# Mutating a minibinder against a Marseilleviridae DNMP kinase

The target was a deoxynucleoside monophosphate (DNMP) kinase from Marseilleviridae, or possibly one domain of it. The binding site consisted of an exposed β-strand, a neighboring helix and the loops around them, with hydrophobic side chains set among many acidic ones.

Target sequence: MRVAFGPFMRSGKDTACLFLQKEYGGKILSFSWLLYKACNQLQETLGIPVEKDRNLLLQVGAYAKEKDPLVFVKQVREQIELNREGNIFVSDVRRKEEADMLKTQGFILIKILRDVPREYSEMEEKASALDVWDIVLDNNGTLQDFEESLKLILSR

Starting binder sequence: MSLYEEIRRILEELYRRYGIPAEVTLTVETGEGPQYNFILSFEYRGRERIYVASASSEEAILARIRRLFREARRRLDR

The predicted pose of the binder on its target:
Amino acid sequence: MRVAFGPFMRSGKDTACLFLQKEYGGKILSFSWLLYKACNQLQETLGIPVEKDRNLLLQVGAYAKEKDPLVFVKQVREQIELNREGNIFVSDVRRKEEADMLKTQGFILIKILRDVPREYSEMEEKASALDVWDIVLDNNGTLQDFEESLKLILSR
Amino acid sequence: MSLYEEIRRILEELYRRYGIPAEVTLTVETGEGPQYNFILSFEYRGRERIYVASASSEEAILARIRRLFREARRRLDR
Repeated sequence: MRVAFGPFMRSGKDTACLFLQKEYGGKILSFSWLLYKACNQLQETLGIPVEKDRNLLLQVGAYAKEKDPLVFVKQVREQIELNREGNIFVSDVRRKEEADMLKTQGFILIKILRDVPREYSEMEEKASALDVWDIVLDNNGTLQDFEESLKLILSR
Repeated sequence: MSLYEEIRRILEELYRRYGIPAEVTLTVETGEGPQYNFILSFEYRGRERIYVASASSEEAILARIRRLFREARRRLDR
């Protein structure tokens, strides 16, 4: 099975991927993984604390995309191609180019709705409005409700 | 308003307002208590659109159904 989740932070995307991996086996991939790896290696090389640094992520990300606008998309596509026979779950779809690539790889794209006490970012709102989402899943109940909904989707 | 009446109202509004003949699957599984499973599906612009929720009470699933329909209308009104 090939399933991807987005676009809202704290909607339960990571919980969904972990549940599906535990239930059915497979690999979890992320479009953000390469950027975090690069930033962590930069911090290690410079001898500064390895930690999440929003400003560093923005600067390194901008540099990387200036050199190759699809660098983060390509790394996920490569991992998908290396794992043809297994289940693959993607945790962080937020851009049209990510969704388009996943569609060519046979992914079902799921938008998770959850009320959280915060404003959504412009990126999240734009991503939610894209005409790419195959399934809309409500996650405003219990964890058990959420898990039953995920099983229901996959038994179709 | 009952769960059946709300679902009927949603299906009628989709058909009347948007010309969409939608399908609903509602199942109730028993065990350590009821589990309501709701699927709304319809075709829009050549693709199947699916809205899913689960809950452990009639009141909870009704709230989820209403939220999903608001999301569906938001997309259809665009």

All structures and effects on binding described here were computed, and none was tested experimentally.

The 78-residue binder paired its third strand with the target's strand, through backbone hydrogen bonds from Ile50 and Val52 to target Asp134, Val136 and Asp138. Its second strand lay against target Glu148 and Leu152, while its second helix supplied salt bridges. Below, residues numbered above 100 always belong to the target, and all others to the binder.

## 1. I39K, R47H and L68E

The first mutant combined I39K, R47H and L68E, and it greatly underperformed the starting design in silico. Ile39 had rested against target Leu152 and Arg156, Arg47 had formed salt bridges with Asp131 and Asp134, and Leu68 had touched Asp138. The mutant could not be placed reliably. Lysine near Arg156, glutamate near Asp138 and the loss of arginine's charge were all plausible penalties, but they could not be separated.

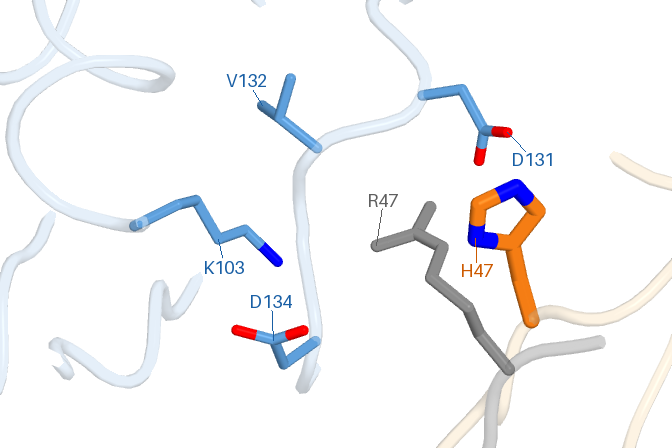
R47H laid onto the earlier design's pose, with the old side chain gray, the new one orange, and target Lys103, Asp131, Val132 and Asp134 blue. Each close-up shows one of several predicted models, with close polar atoms joined by dashes; a bond that most other predictions lack is treated as absent in the text.

## 2. I50V and Y51F

Predicted binding fell sharply with I50V and Y51F. Binder Ile50 and Tyr51 had contacted target Ile135 and Val136, respectively, and no dependable complex emerged after the change. Only a methyl and a hydroxyl were removed, which suggested that at least one of these positions needed a close fit.

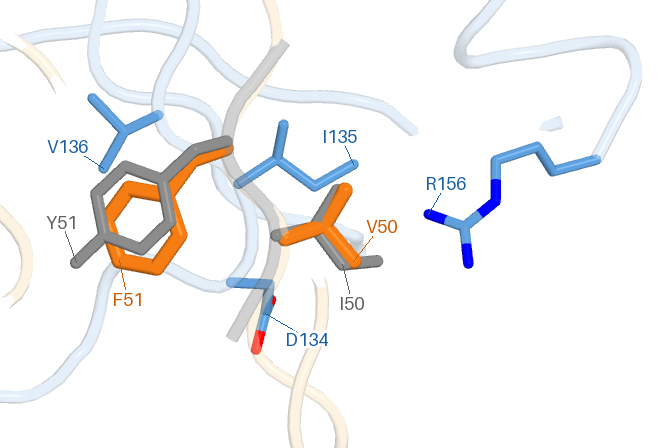
I50V and Y51F with target Asp134, Ile135, Val136 and Arg156.

## 3. S54T

S54T, in the third strand, outperformed the starting design in silico. Threonine kept serine's hydrogen bonds to target Ser149, added one to the Asp145 backbone, and nestled against Glu148 and Ser149. Binder Gln35 also gained a hydrogen bond to Glu148, and Arg64 a salt bridge to Asp145. The extra methyl probably improved the fit while preserving the hydroxyl. This became the best design so far.

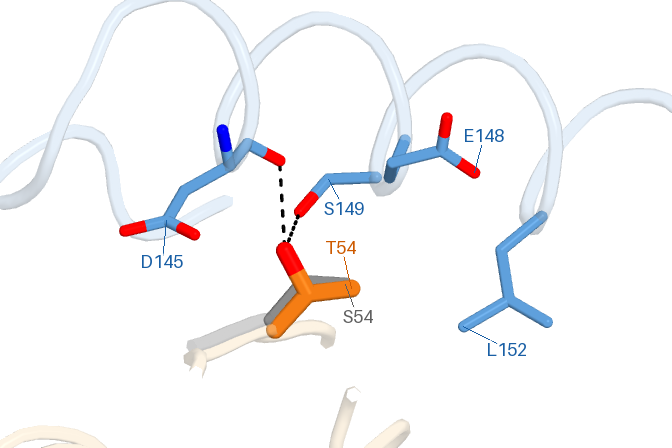
S54T with target Asp145, Glu148, Ser149 and Leu152.

## 4. A53L

The predicted effect of A53L was strongly negative. Ala53, in the pairing strand, had only grazed target Asp138 and Ser149, and the leucine mutant had no trustworthy binding mode. Sparse contact may have disguised a position with little room to spare.

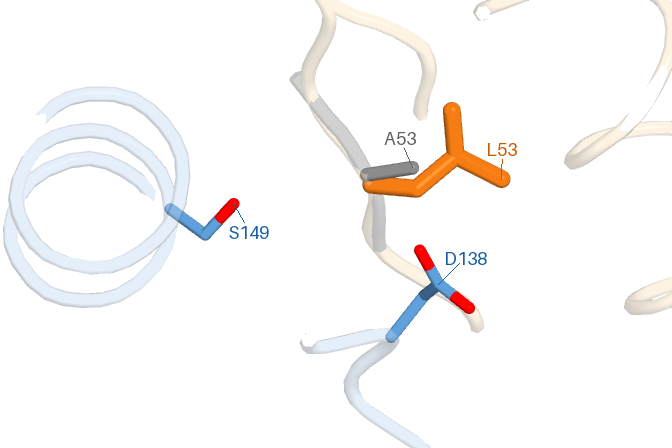
A53L with target Asp138 and Ser149.

## 5. I50V and T54S

Combining I50V with the reversion T54S greatly reduced predicted binding. Val50 retained isoleucine's backbone pairing and its contacts with target Ile135 and Arg156. Ser54 gave up threonine's added contacts, and binder Gln35 lost its hydrogen bond to Glu148. The reversion likely explained part of the drop, though its size hinted that valine carried a cost too.

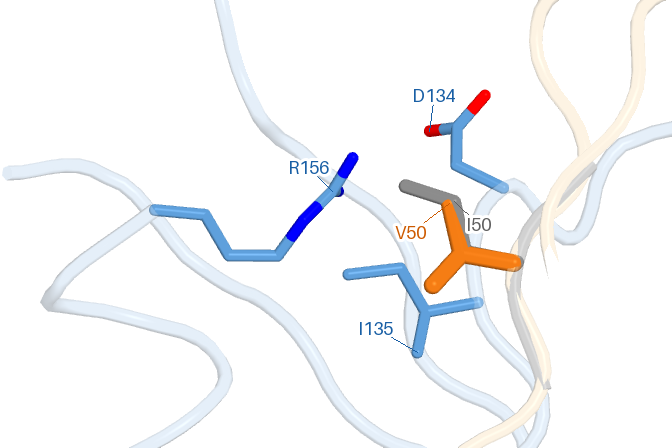
I50V with target Asp134, Ile135 and Arg156.

## 6. Y51I

Y51I underperformed the best design so far by a wide margin in silico. Tyrosine had lain against target Val136, whereas the isoleucine mutant could not be positioned with confidence. Isoleucine generally suits strands, so the problem may have been replacing a broad ring with a short, branched side chain.

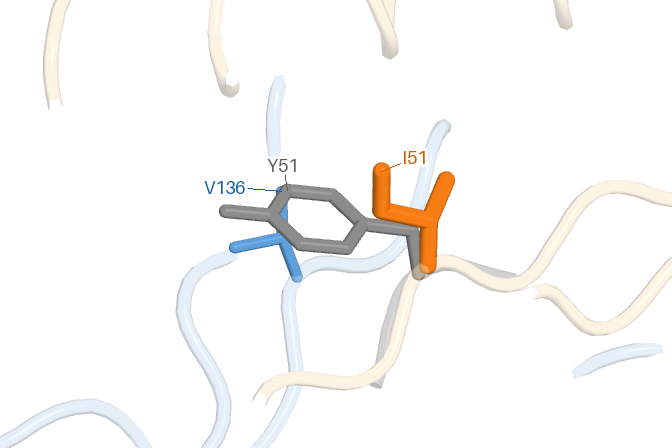
Y51I laid onto the earlier design's pose, with target Val136.

## 7. Q35M, I39V and T54N

Together, Q35M, I39V and T54N had a large negative predicted effect. The bound arrangement became too uncertain to assign contacts. Methionine could not reproduce Gln35's hydrogen bond to target Glu148, valine offered less bulk toward Leu152 and Arg156, and asparagine altered the polar group facing Ser149. Any of these might have contributed.

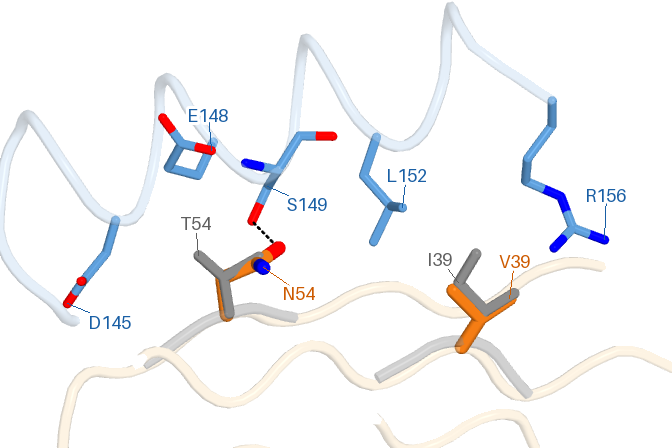
T54N and I39V with target Asp145, Glu148, Ser149, Leu152 and Arg156.

## 8. F38Y and L68G

With F38Y and L68G, predicted binding was much reduced. Either ring at binder position 38 only brushed target Leu152, but Gly68 lost leucine's contact with Asp138, and Arg47 let go of Asp131. Glycine tends to destabilize helices, making it the likelier cause, although it was not tested alone.

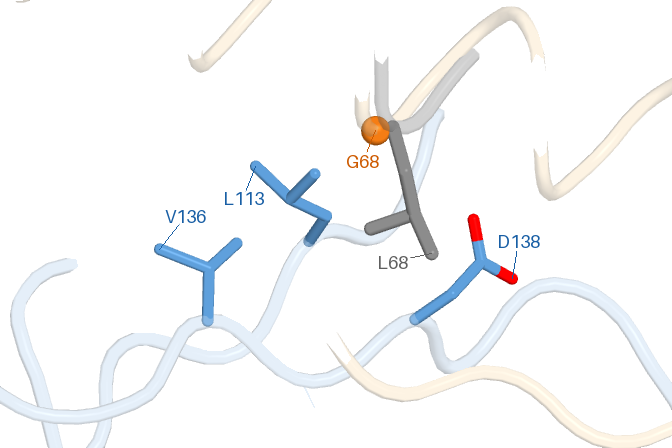
L68G with target Leu113, Val136 and Asp138.

## 9. I39Q

The second-strand mutant I39Q fell far short in silico. Isoleucine had leaned on target Leu152 and Arg156, while glutamine kept only a glancing contact with Arg156. This patch appeared to prefer a hydrophobic partner to a polar amide.

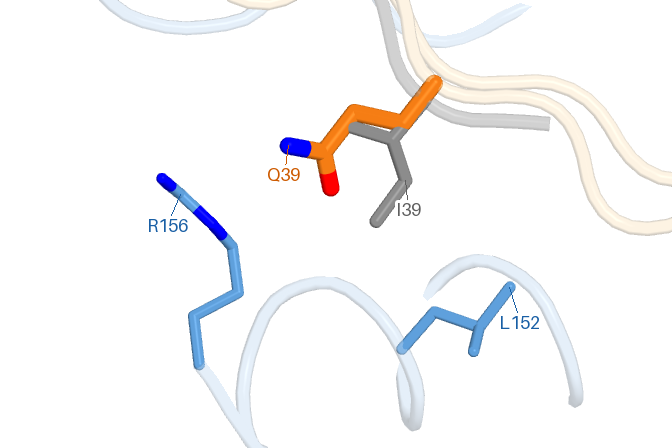
I39Q with target Leu152 and Arg156.

## 10. Q35R

Q35R improved predicted binding. Glutamine had hydrogen-bonded to target Glu148; arginine stayed against that residue, reached Gln144 and formed a salt bridge with Asp145. Elsewhere, binder Arg45 replaced Arg47 as a salt-bridge partner of Asp131. A long, positive side chain plausibly suited the acidic face of the target helix, and Q35R was carried forward with S54T.

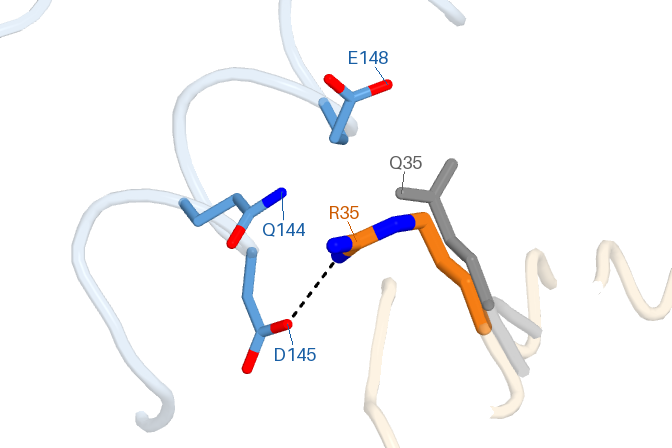
Q35R with target Gln144, Asp145 and Glu148.

## 11. A53L

On the new background, A53L again underperformed severely in silico. Alanine's marginal contacts with target Asp138 and Ser149 gave way to an unreliable complex, strengthening the inference that leucine was too bulky here.

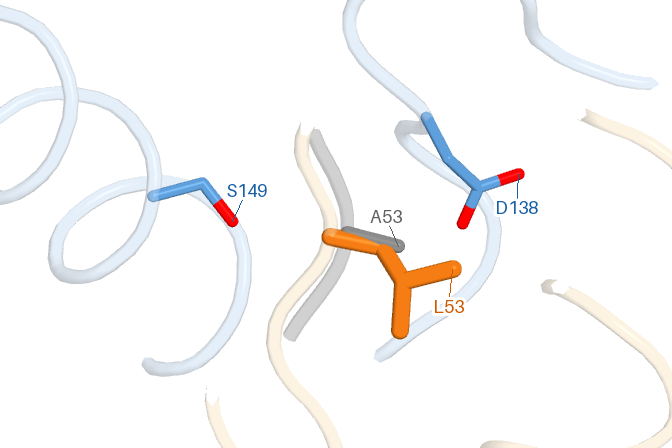
A53L beside target Asp138 and Ser149.

## 12. T54Y

For T54Y, the predicted effect was strongly negative. Tyrosine still touched target Asp145 but lost threonine's hydrogen bonds to Ser149, and binder Arg64 lost its salt bridge to Asp145. Tyrosine's hydroxyl probably sat too far from the backbone to substitute for threonine's.

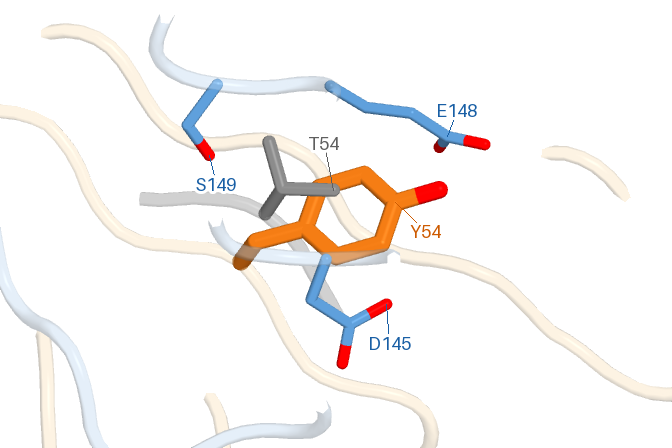
T54Y with target Asp145, Glu148 and Ser149.

## 13. Y51R

Predicted binding dropped steeply with Y51R. Arginine preserved the contact with target Val136, although binder Arg75 and Arg78 lost their contacts with Trp133 and Ala129. These shifts did not clearly explain so large a loss. Taken with Y51I, the result suggested that tyrosine's shape mattered beyond simply reaching Val136.

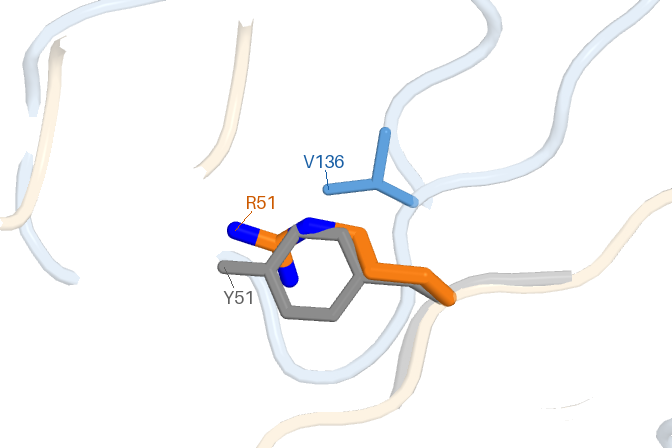
Y51R with target Val136.

## 14. R47Q

R47Q, in the third strand, underperformed the best design so far in silico. Arginine had been close to the like-charged target Lys103, while glutamine scarcely reached Lys103 or Asp134. Relieving that repulsion may have been outweighed by losing a positive charge near Asp131 and Asp134, arginine's partners in the starting design.

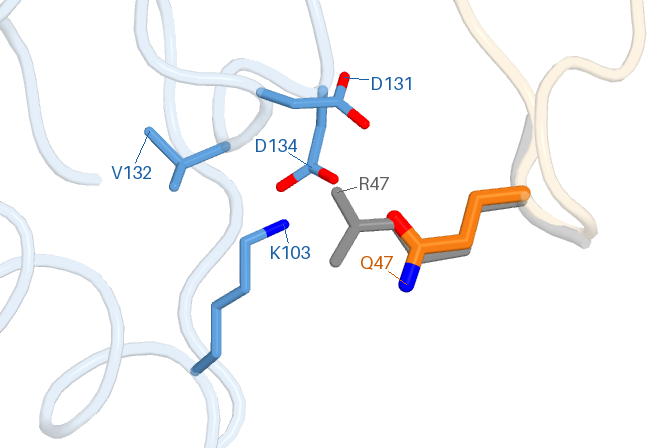
R47Q with target Lys103, Asp131, Val132 and Asp134.

## 15. R75L and R78Q

Near the binder's C-terminus, R75L and R78Q had a positive predicted effect. Arg75's salt bridge to target Asp131 and hydrogen bond to the Trp133 backbone gave way to leucine resting against Asp131. Gln78 hydrogen-bonded to the backbone of Ala129, a residue that arginine had simply touched, and binder Arg47 regained its bridge to Asp131. Less crowding among arginines may have helped, but neither mutation was isolated. Both were kept.

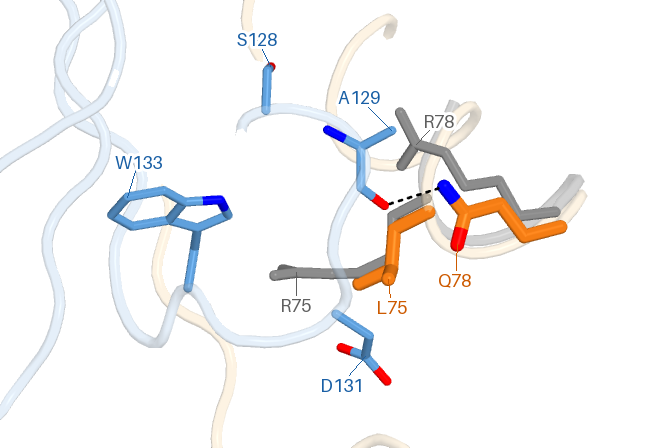
R75L and R78Q with target Ser128, Ala129, Asp131 and Trp133.

## 16. I39V

I39V left predicted binding essentially unchanged. Valine maintained the contact with target Leu152, though binder Asn37 lost its own. Set beside I39Q, this suggested that hydrophobic character mattered more than exact size, and it pointed toward Q35M or T54N as the trouble in mutant 7. Ile39 was retained.

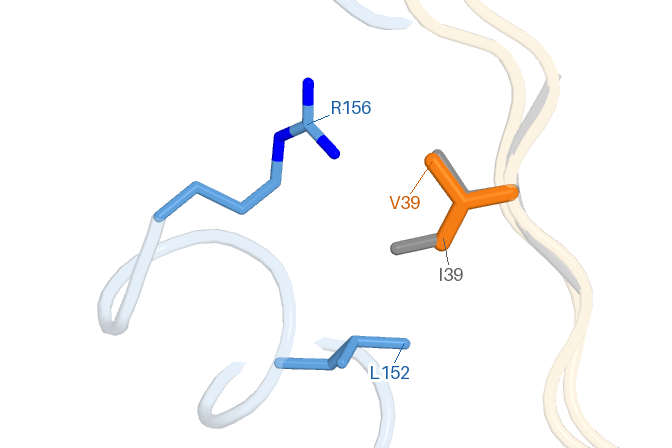
I39V with target Leu152 and Arg156.

## 17. E12D

The E12D mutant performed about as well in silico as the best design so far. Neither acid at this first-helix position contacted the target consistently, which fitted a neutral result. The mutation was not adopted.

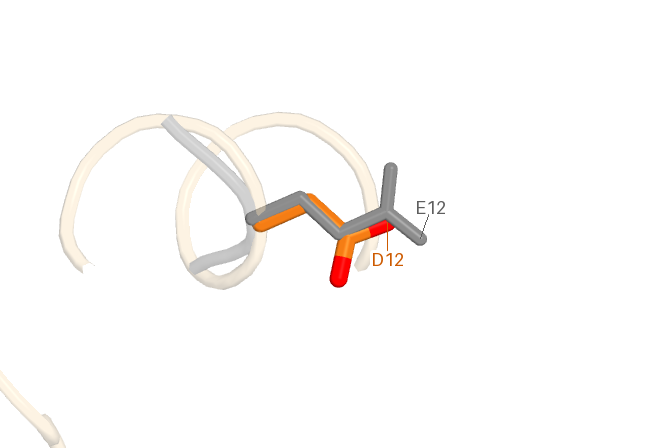
E12D, with no target residue close enough to be drawn.

## 18. T54Y

Tried on the updated design, T54Y reduced predicted binding. The ring lay against target Asp145 and Ser149, but threonine's hydrogen bond to Ser149 disappeared, as did binder Arg35's contact with Glu148. In both backgrounds, aromatic bulk seemed a poor exchange for a short hydrogen-bonding side chain.

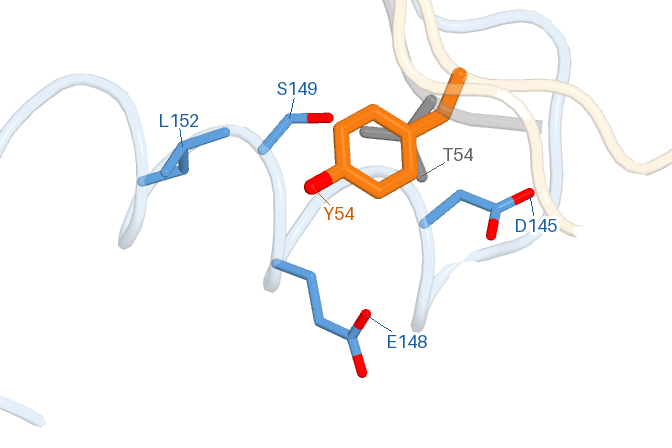
T54Y with target Asp145, Glu148, Ser149 and Leu152.

## 19. Y4E, S56G and L62M

The mutant carrying Y4E, S56G and L62M outperformed the best design so far in silico, and all three mutations were kept. Helical positions 4 and 62 had no persistent target contact before or after, and loop position 56 only skimmed Asp145 in either form. Binder Arg35 gained a hydrogen bond to Gln144, but the contacts did not readily explain the improvement. An indirect effect on the binder's fold was possible.

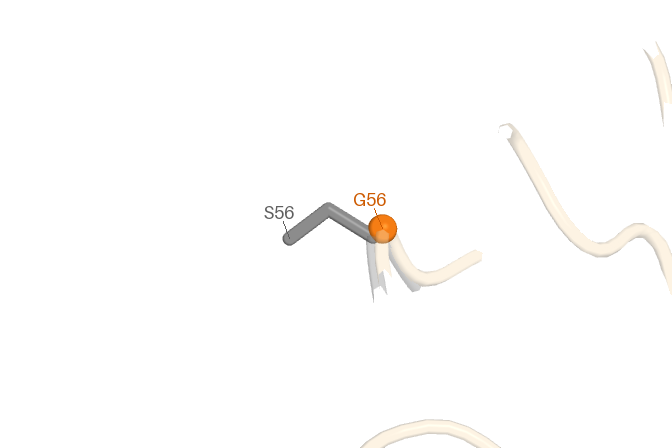
S56G, with no target residue near enough to be shown.

## The final design and what the target favored

Mutant 19 was the best overall and far outperformed the starting design in silico, with a confidently predicted interface. It carried Y4E, Q35R, S54T, S56G, L62M, R75L and R78Q.

Final binder sequence: MSLEEEIRRILEELYRRYGIPAEVTLTVETGEGPRYNFILSFEYRGRERIYVATAGSEEAIMARIRRLFREARRLLDQ

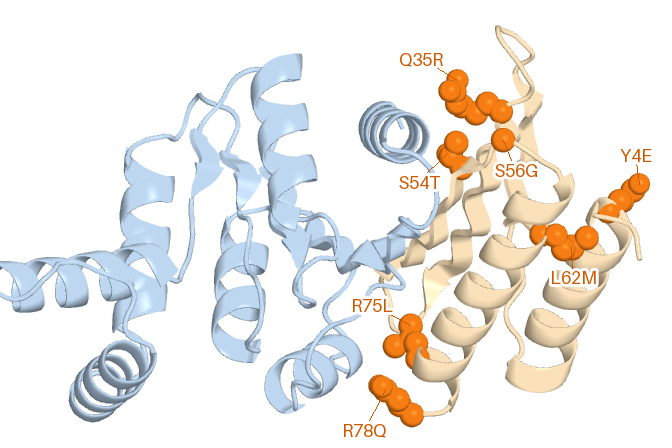
The whole final complex, with the target pale blue, the binder pale orange and side chains that differ from the start as orange spheres.

The predictions favored an interface built on strand pairing, with binder Ile50 and Val52 bonded to the backbone of target Asp134, Val136 and Asp138, and their hydrophobic side chains against Ile135, Leu137 and Ile153. Alongside them, the preferred residues were tyrosine at 51 over Val136, a small alanine at 53, and threonine at 54 hydrogen-bonded to Ser149. Position 39 suited isoleucine or valine against Leu152, and leucine at 68 covered Val136 and Asp138.

Around this core, the models favored complementary charge. Binder Arg35 lay along the acidic helix, Arg45, Arg47 and Arg49 met Asp131, Arg64 bridged Asp138 and Asp145, and Arg67 paired with Asp115. Binder Glu48 and Glu71 answered target Arg156 and Lys111. Positive charge was not preferred everywhere, since leucine and glutamine together did better than arginines at 75 and 78.

The predictions argued against bulky residues at 53 or 54, replacing Tyr51, and glutamine at 39 or 47. Shortening Ile50 and replacing Leu68 with glycine or glutamate also looked unfavorable, although that evidence came only from combined mutations.